# Nanobody design against a macro domain-containing protein

Target, a macro domain-containing protein: MQFPTPPTGTIFVFGSNLAGRHGKGAALTAVRRHGAIPGQGEGLQGQSYGIPTKDERIATLSLDRIEWHVIRFVEFAIDNPQLRFFVTRIGCGLAGYDDDEIAPFFKDAPENCMLPAGWRS

Starting nanobody, numbered sequentially along the chain: EVQLVESGGGLVQPGRSLTLSCAASGSTIIRHEFGWYRQAPGKQRELVAAIIRDYTYYADSVKGRFTISRDNAKNSIYLQMNSLRPEDTALYYCARDYLGYASPFYWGQGTQVTVSS

All structures and outcomes here were computed, and none was confirmed by experiment.

## Step 1: I51P and G100F

Changing I51P in CDR2 and G100F in CDR3 ranked worse than the starting design, which remained the template. Ile51 had grazed target Trp68, and Gly100 had shared a backbone hydrogen bond with target Leu44. The variant could not be placed reliably. Proline may have distorted CDR2, or phenylalanine may have crowded the backbone pairing.

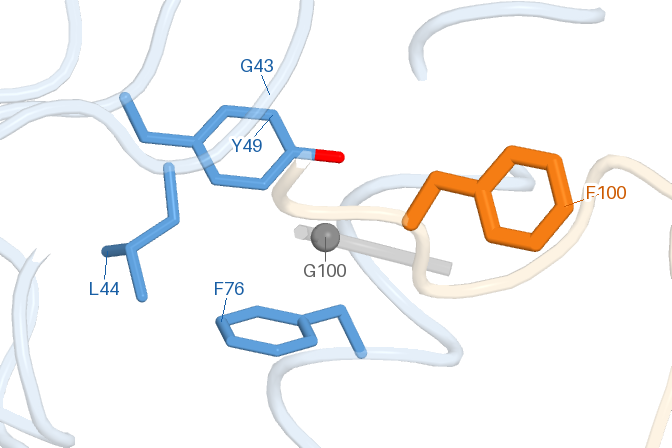
G100F overlaid on the earlier pose, with the old residue gray, the new one orange and target Gly43, Leu44, Tyr49 and Phe76 blue. Here and below, any dashes link polar atoms that lie close in one sampled model; some don't hold up in repeat predictions, and the text doesn't count them.

## Step 2: A50Y and L99Y

A50Y with L99Y came out behind in the prediction. Binder Ala50 had rested against Trp68 and Leu99 against Arg72, both in a helical part of the target. No dependable complex emerged. Tyrosine may have been too large for alanine's space, although neither change was isolated.

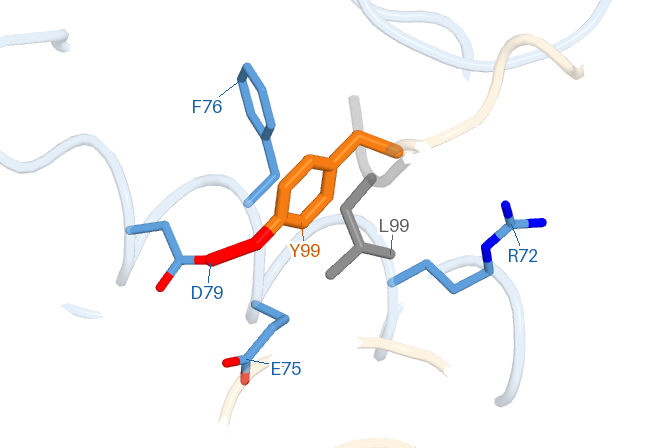
L99Y beside target Arg72, Glu75, Phe76 and Asp79.

## Step 3: G100E and S103T

Predicted affinity decreased with G100E and S103T, and the binding arrangement became uncertain. Binder Ser103 had made no lasting contact, so the likelier cause was losing Gly100, whose small size and flexibility may have let it pair with target Leu44.

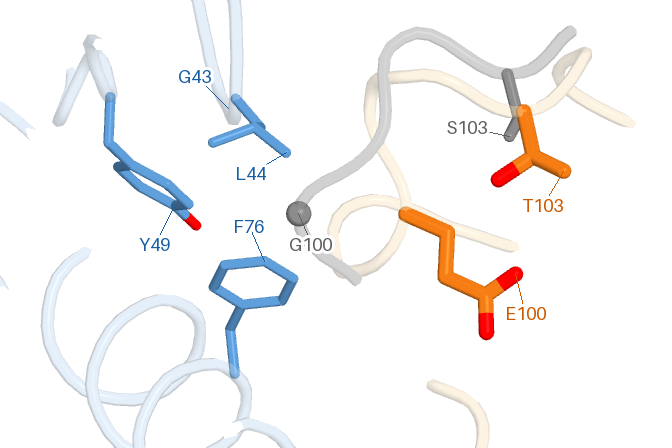
G100E and S103T overlaid on the earlier pose, with target Gly43, Leu44, Tyr49 and Phe76.

## Step 4: Y98R and L99F

The CDR3 pair Y98R and L99F ranked about level with the template and was not kept. Arg98 lost tyrosine's marginal contact with target Arg72. Phe99 retained leucine's contact with Arg72 and also reached target Glu75 and Phe76, but the wider coverage brought no net benefit.

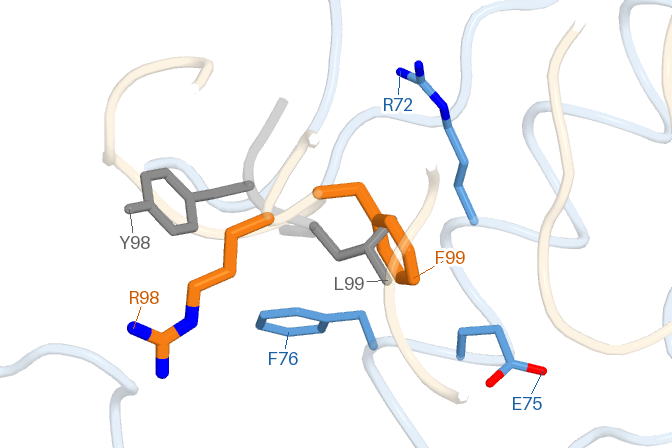
L99F and Y98R with target Arg72, Glu75 and Phe76.

## Step 5: Y55H and Y57F

With Y55H and Y57F in CDR2, the design came out ahead in the prediction and became the template. His55 still lay against target Trp68 and Ile71, but exchanged tyrosine's hydrogen bond to target Asp108 for packing and a hydrogen bond with Glu75. Phe57 kept the contacts with target Arg65 and Trp68, which evidently needed no hydroxyl. The smaller polar ring at 55 may have fitted the helix better, though either change could have supplied the gain.

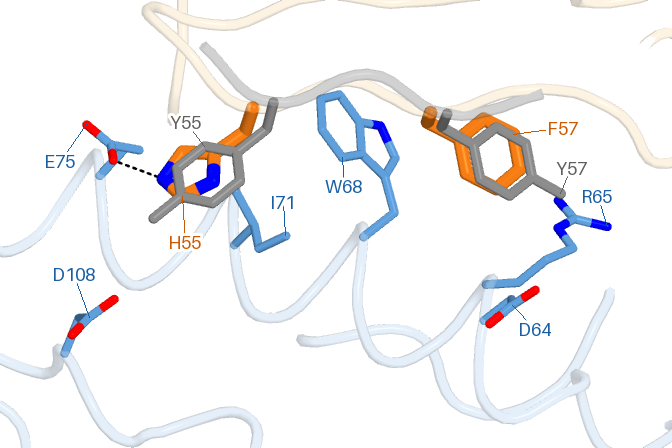
Y55H and Y57F with target Arg65, Trp68, Ile71, Glu75 and Asp108.

## Step 6: I52L and A102P

I52L and A102P left predicted affinity essentially unchanged, so the template stayed. Leu52 met target Trp68, Arg72 and Glu75 as isoleucine had, consistent with their similar size and hydrophobicity. Pro102 made fuller contact with target Gln40 than alanine had, to no evident advantage.

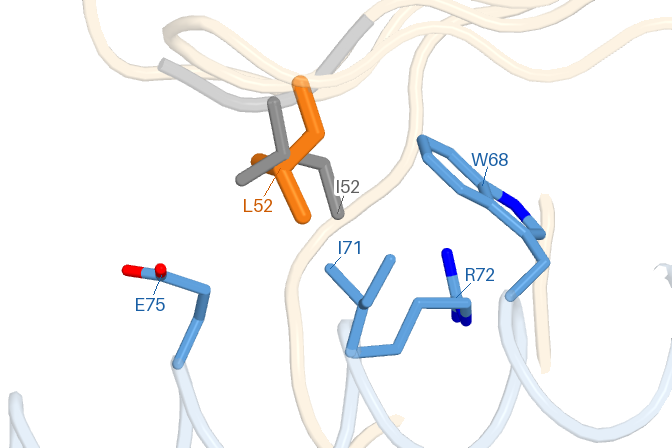
I52L among target Trp68, Ile71, Arg72 and Glu75.

## Step 7: R31Y and L99Y

The variant carrying R31Y and L99Y was less likely to bind, by the model. In CDR1, Tyr31 lost arginine's faint contact with target Asp79. Tyr99 kept contact with target Arg72 and Glu75, added Phe76 and hydrogen-bonded to Asp79. Removing a positive charge near that aspartate may have outweighed these additions, but the contacts did not settle the cause.

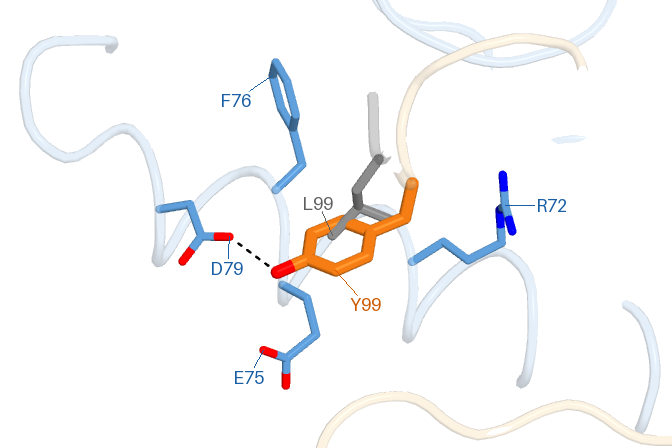
L99Y with target Arg72, Glu75, Phe76 and Asp79.

## Step 8: R53L

Predicted affinity decreased sharply with R53L alone. Arg53 in CDR2 had lain against target Glu75 and formed a salt bridge with it. Leucine, shorter and uncharged, could offer no such bridge, and the model found no convincing placement for the variant.

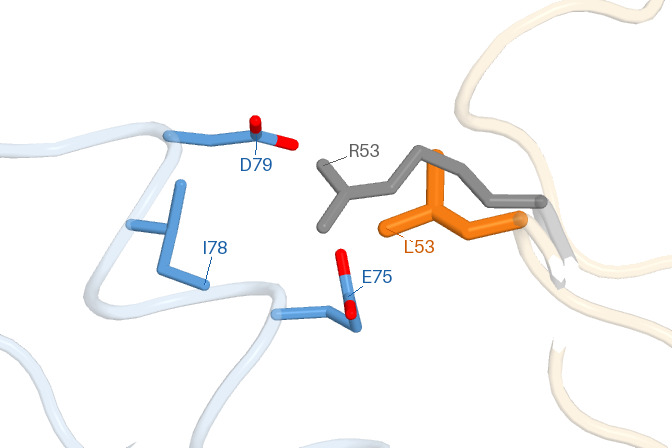
R53L overlaid on the earlier pose, near target Glu75, Ile78 and Asp79.

## Step 9: Y98D and Y101F

Together, Y98D and Y101F made little difference to the ranking and were not carried forward. Asp98 gave up tyrosine's contact with target Phe3. Phe101 no longer leaned on target Leu44 and Phe76, but its backbone hydrogen-bonded to target Arg72. This part of CDR3 seemed able to trade contacts at little cost.

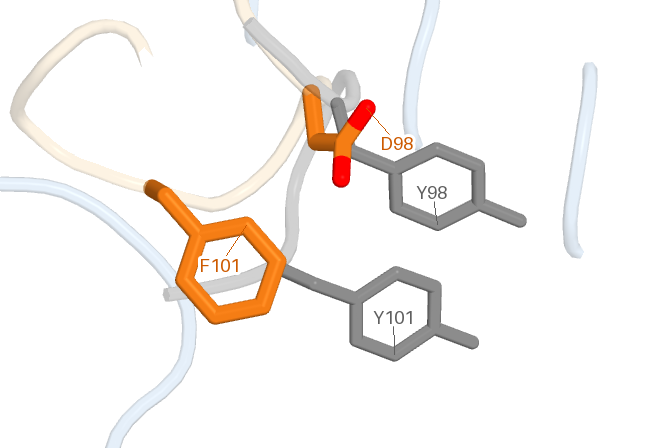
Y101F and Y98D, with the old binder overlaid on the new pose and no target residue close enough to draw.

## Step 10: E33W and G100V

Combining E33W and G100V ranked far worse. Glu33 in CDR1 had touched target Trp68 and formed a salt bridge with Arg72, while Gly100 had paired with the backbone of target Leu44. The variant had no reliable docking geometry. Lost charge and added bulk were both plausible causes.

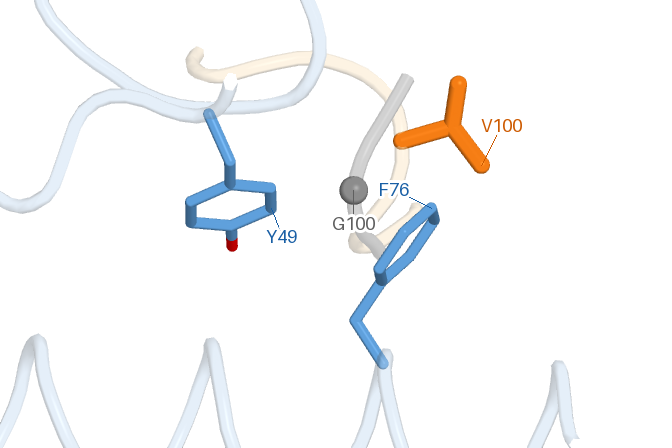
G100V near target Tyr49 and Phe76.

## Step 11: Y101W

Y101W was expected to reduce affinity. Trp101 contacted target Leu44 and Phe76 as tyrosine had, but neighboring Gly100 lost its backbone hydrogen bond to Leu44. The larger ring probably displaced CDR3 enough to break that pairing.

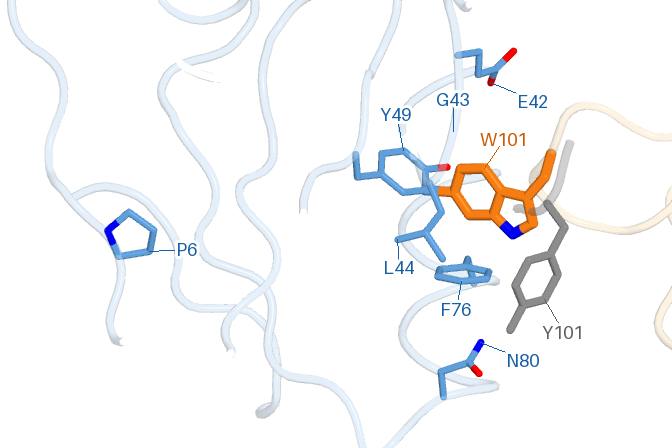
Y101W among target residues including Glu42, Leu44, Tyr49 and Phe76.

## Step 12: L99I

L99I came out roughly even in the prediction, and the template kept leucine. Ile99 held on to target Arg72 but not Glu75, suggesting that the latter contact contributed little from this position.

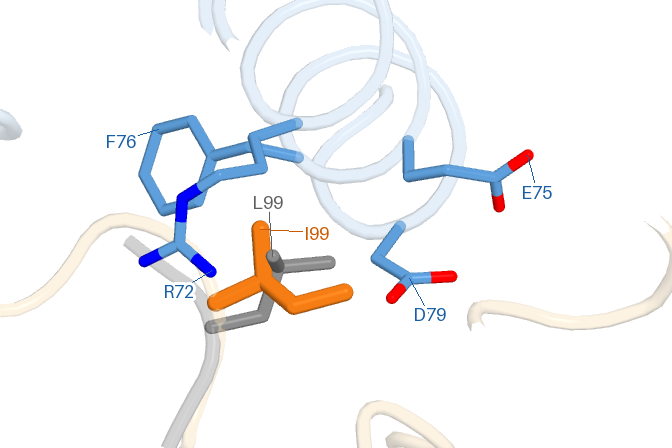
L99I beside target Arg72, Glu75, Phe76 and Asp79.

## Step 13: I52E and R53K

By the model, I52E with R53K made binding much less likely. Ile52 had nestled against target Trp68, Arg72 and Glu75, and Arg53 had paired with Glu75. No trustworthy complex was obtained. Glutamate at 52 may have put a negative charge into a packed site beside Glu75, and lysine may have lacked arginine's reach and bonding geometry despite keeping its charge.

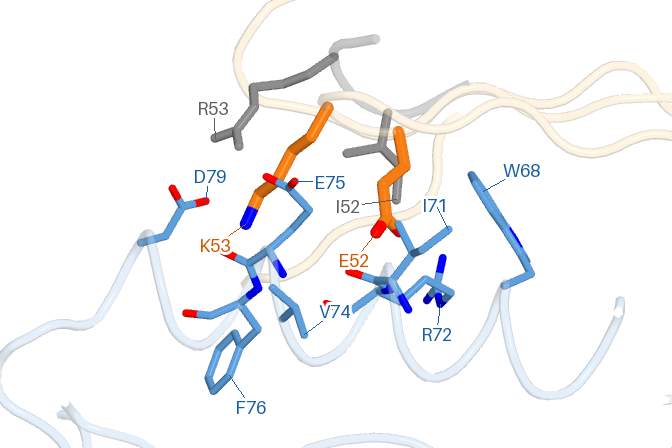
I52E and R53K overlaid on the earlier pose, with target residues including Trp68, Arg72 and Glu75.

## Step 14: R31N and F57W

R31N and F57W put the design behind the template in the prediction. Asn31 lost the light touch on target Asp79, and Trp57 kept target Trp68 but lost Arg65. Either loss could have mattered, and, as in step 7, the effect of replacing Arg31 was not isolated.

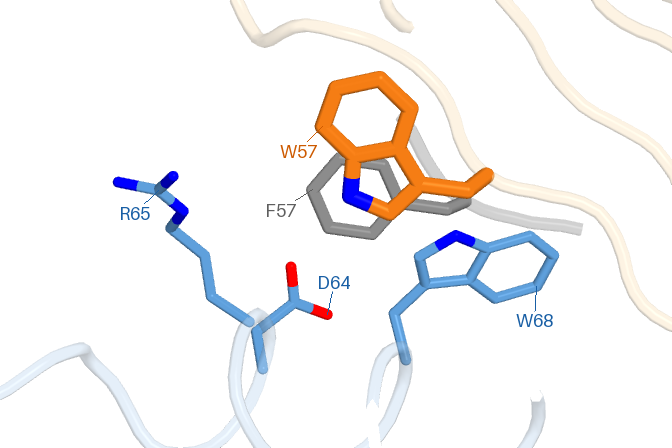
F57W with target Asp64, Arg65 and Trp68.

## Step 15: E33W

On its own, E33W caused a large decrease in predicted affinity. The nanobody again lacked a credible placement, so this change could account for step 10 without G100V. Tryptophan removed the charge that had paired with target Arg72 and may also have crowded target Trp68.

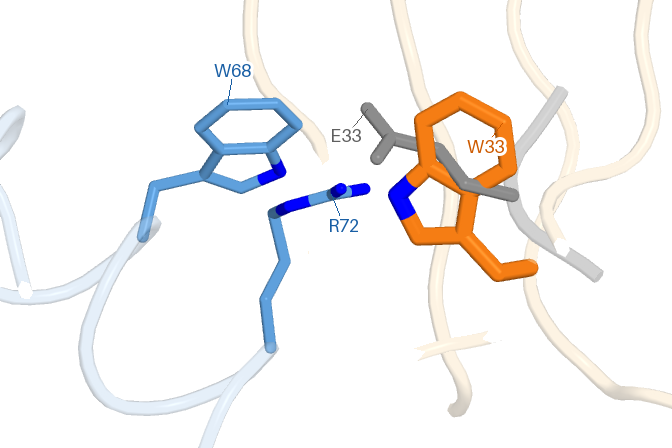
E33W beside target Trp68 and Arg72.

## Step 16: Y98P

Y98P ranked about the same and was not adopted. Tyrosine's contact with target Phe3 gave way to a glancing one with Arg72, and the nanobody shifted. Binder Leu99 gained target Glu42 but lost Glu75, and Tyr101 gained target Gly43. Target Arg72 lost its contact with binder Ile52 and its salt bridge with binder Asp97. These gains and losses apparently balanced.

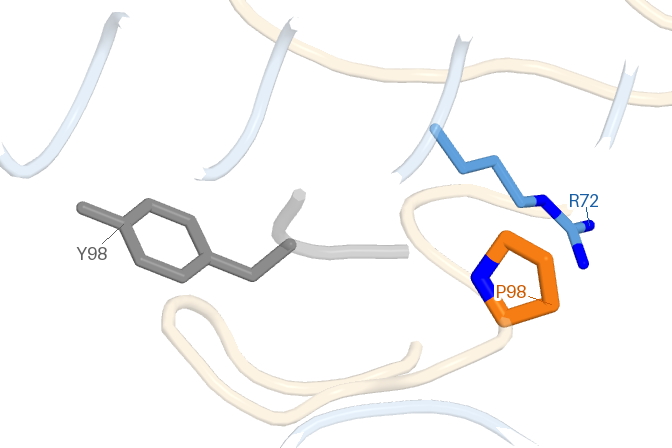
Y98P near target Arg72, with the old binder overlaid on the new pose.

## Step 17: D97Y

Predicted affinity increased greatly with D97Y in CDR3, and the change was kept. Tyr97 packed against target Arg72 in place of aspartate's salt bridge. Binder Ala102 gained contact with target Glu42 and a backbone hydrogen bond to Arg72, while Leu99 left Arg72. An aromatic ring can interact favorably with arginine's flat, charged end, and with binder Glu33 already supplying a countercharge, that may have been worth more than a second acid.

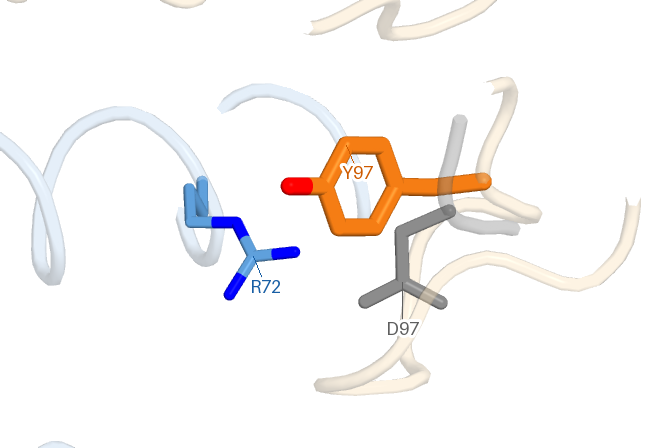
D97Y beside target Arg72.

## Final design

The best design carried Y55H, Y57F and D97Y and ranked far better than the start.

Final sequence: EVQLVESGGGLVQPGRSLTLSCAASGSTIIRHEFGWYRQAPGKQRELVAAIIRDHTFYADSVKGRFTISRDNAKNSIYLQMNSLRPEDTALYYCARYYLGYASPFYWGQGTQVTVSS

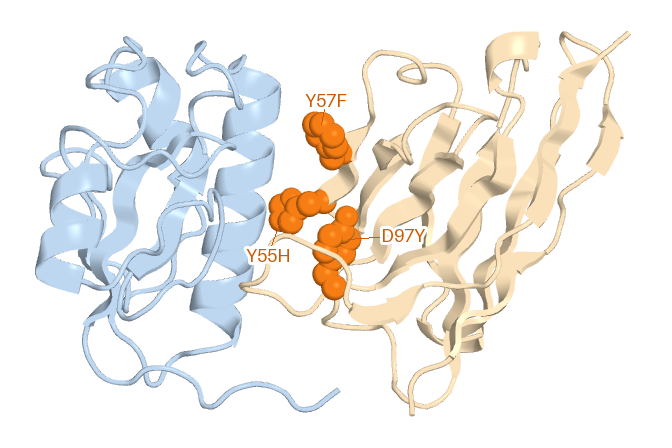
The whole final complex, with the target pale blue, the binder pale orange and the side chains changed by Y55H, Y57F and D97Y as orange spheres.

## What the predictions favored

The modelled interface centered on the target's helical Trp68, Arg72 and Glu75. The predictions favored complementary charges there: binder Glu33 for Arg72 and Arg53 for Glu75. Binder Arg31 and framework Lys63 added salt bridges to target Asp79 and Asp64, though neither was tested alone.

Around those charges, the favored binder had tyrosine at 97 against Arg72, small Ala50 and an aliphatic residue at 52 against Trp68, and the pair His55 and Phe57. In the final complex, His55 contacted only target Ile71, while Phe57 covered Arg65 and Trp68. In CDR3, glycine at 100 preserved the backbone bond to target Leu44, and Tyr101 lay against target Phe3 and Pro4. Binder positions 98 and 102 tolerated the changes tried, 99 accepted isoleucine or phenylalanine, and 101 accepted phenylalanine.

The predictions argued most clearly against tryptophan at binder position 33 and leucine at 53, and also against tryptophan at 101. On the weaker evidence of paired changes, they favored keeping Gly100 and Arg31 and avoiding bulk at 50, proline at 51 and an acid at 52.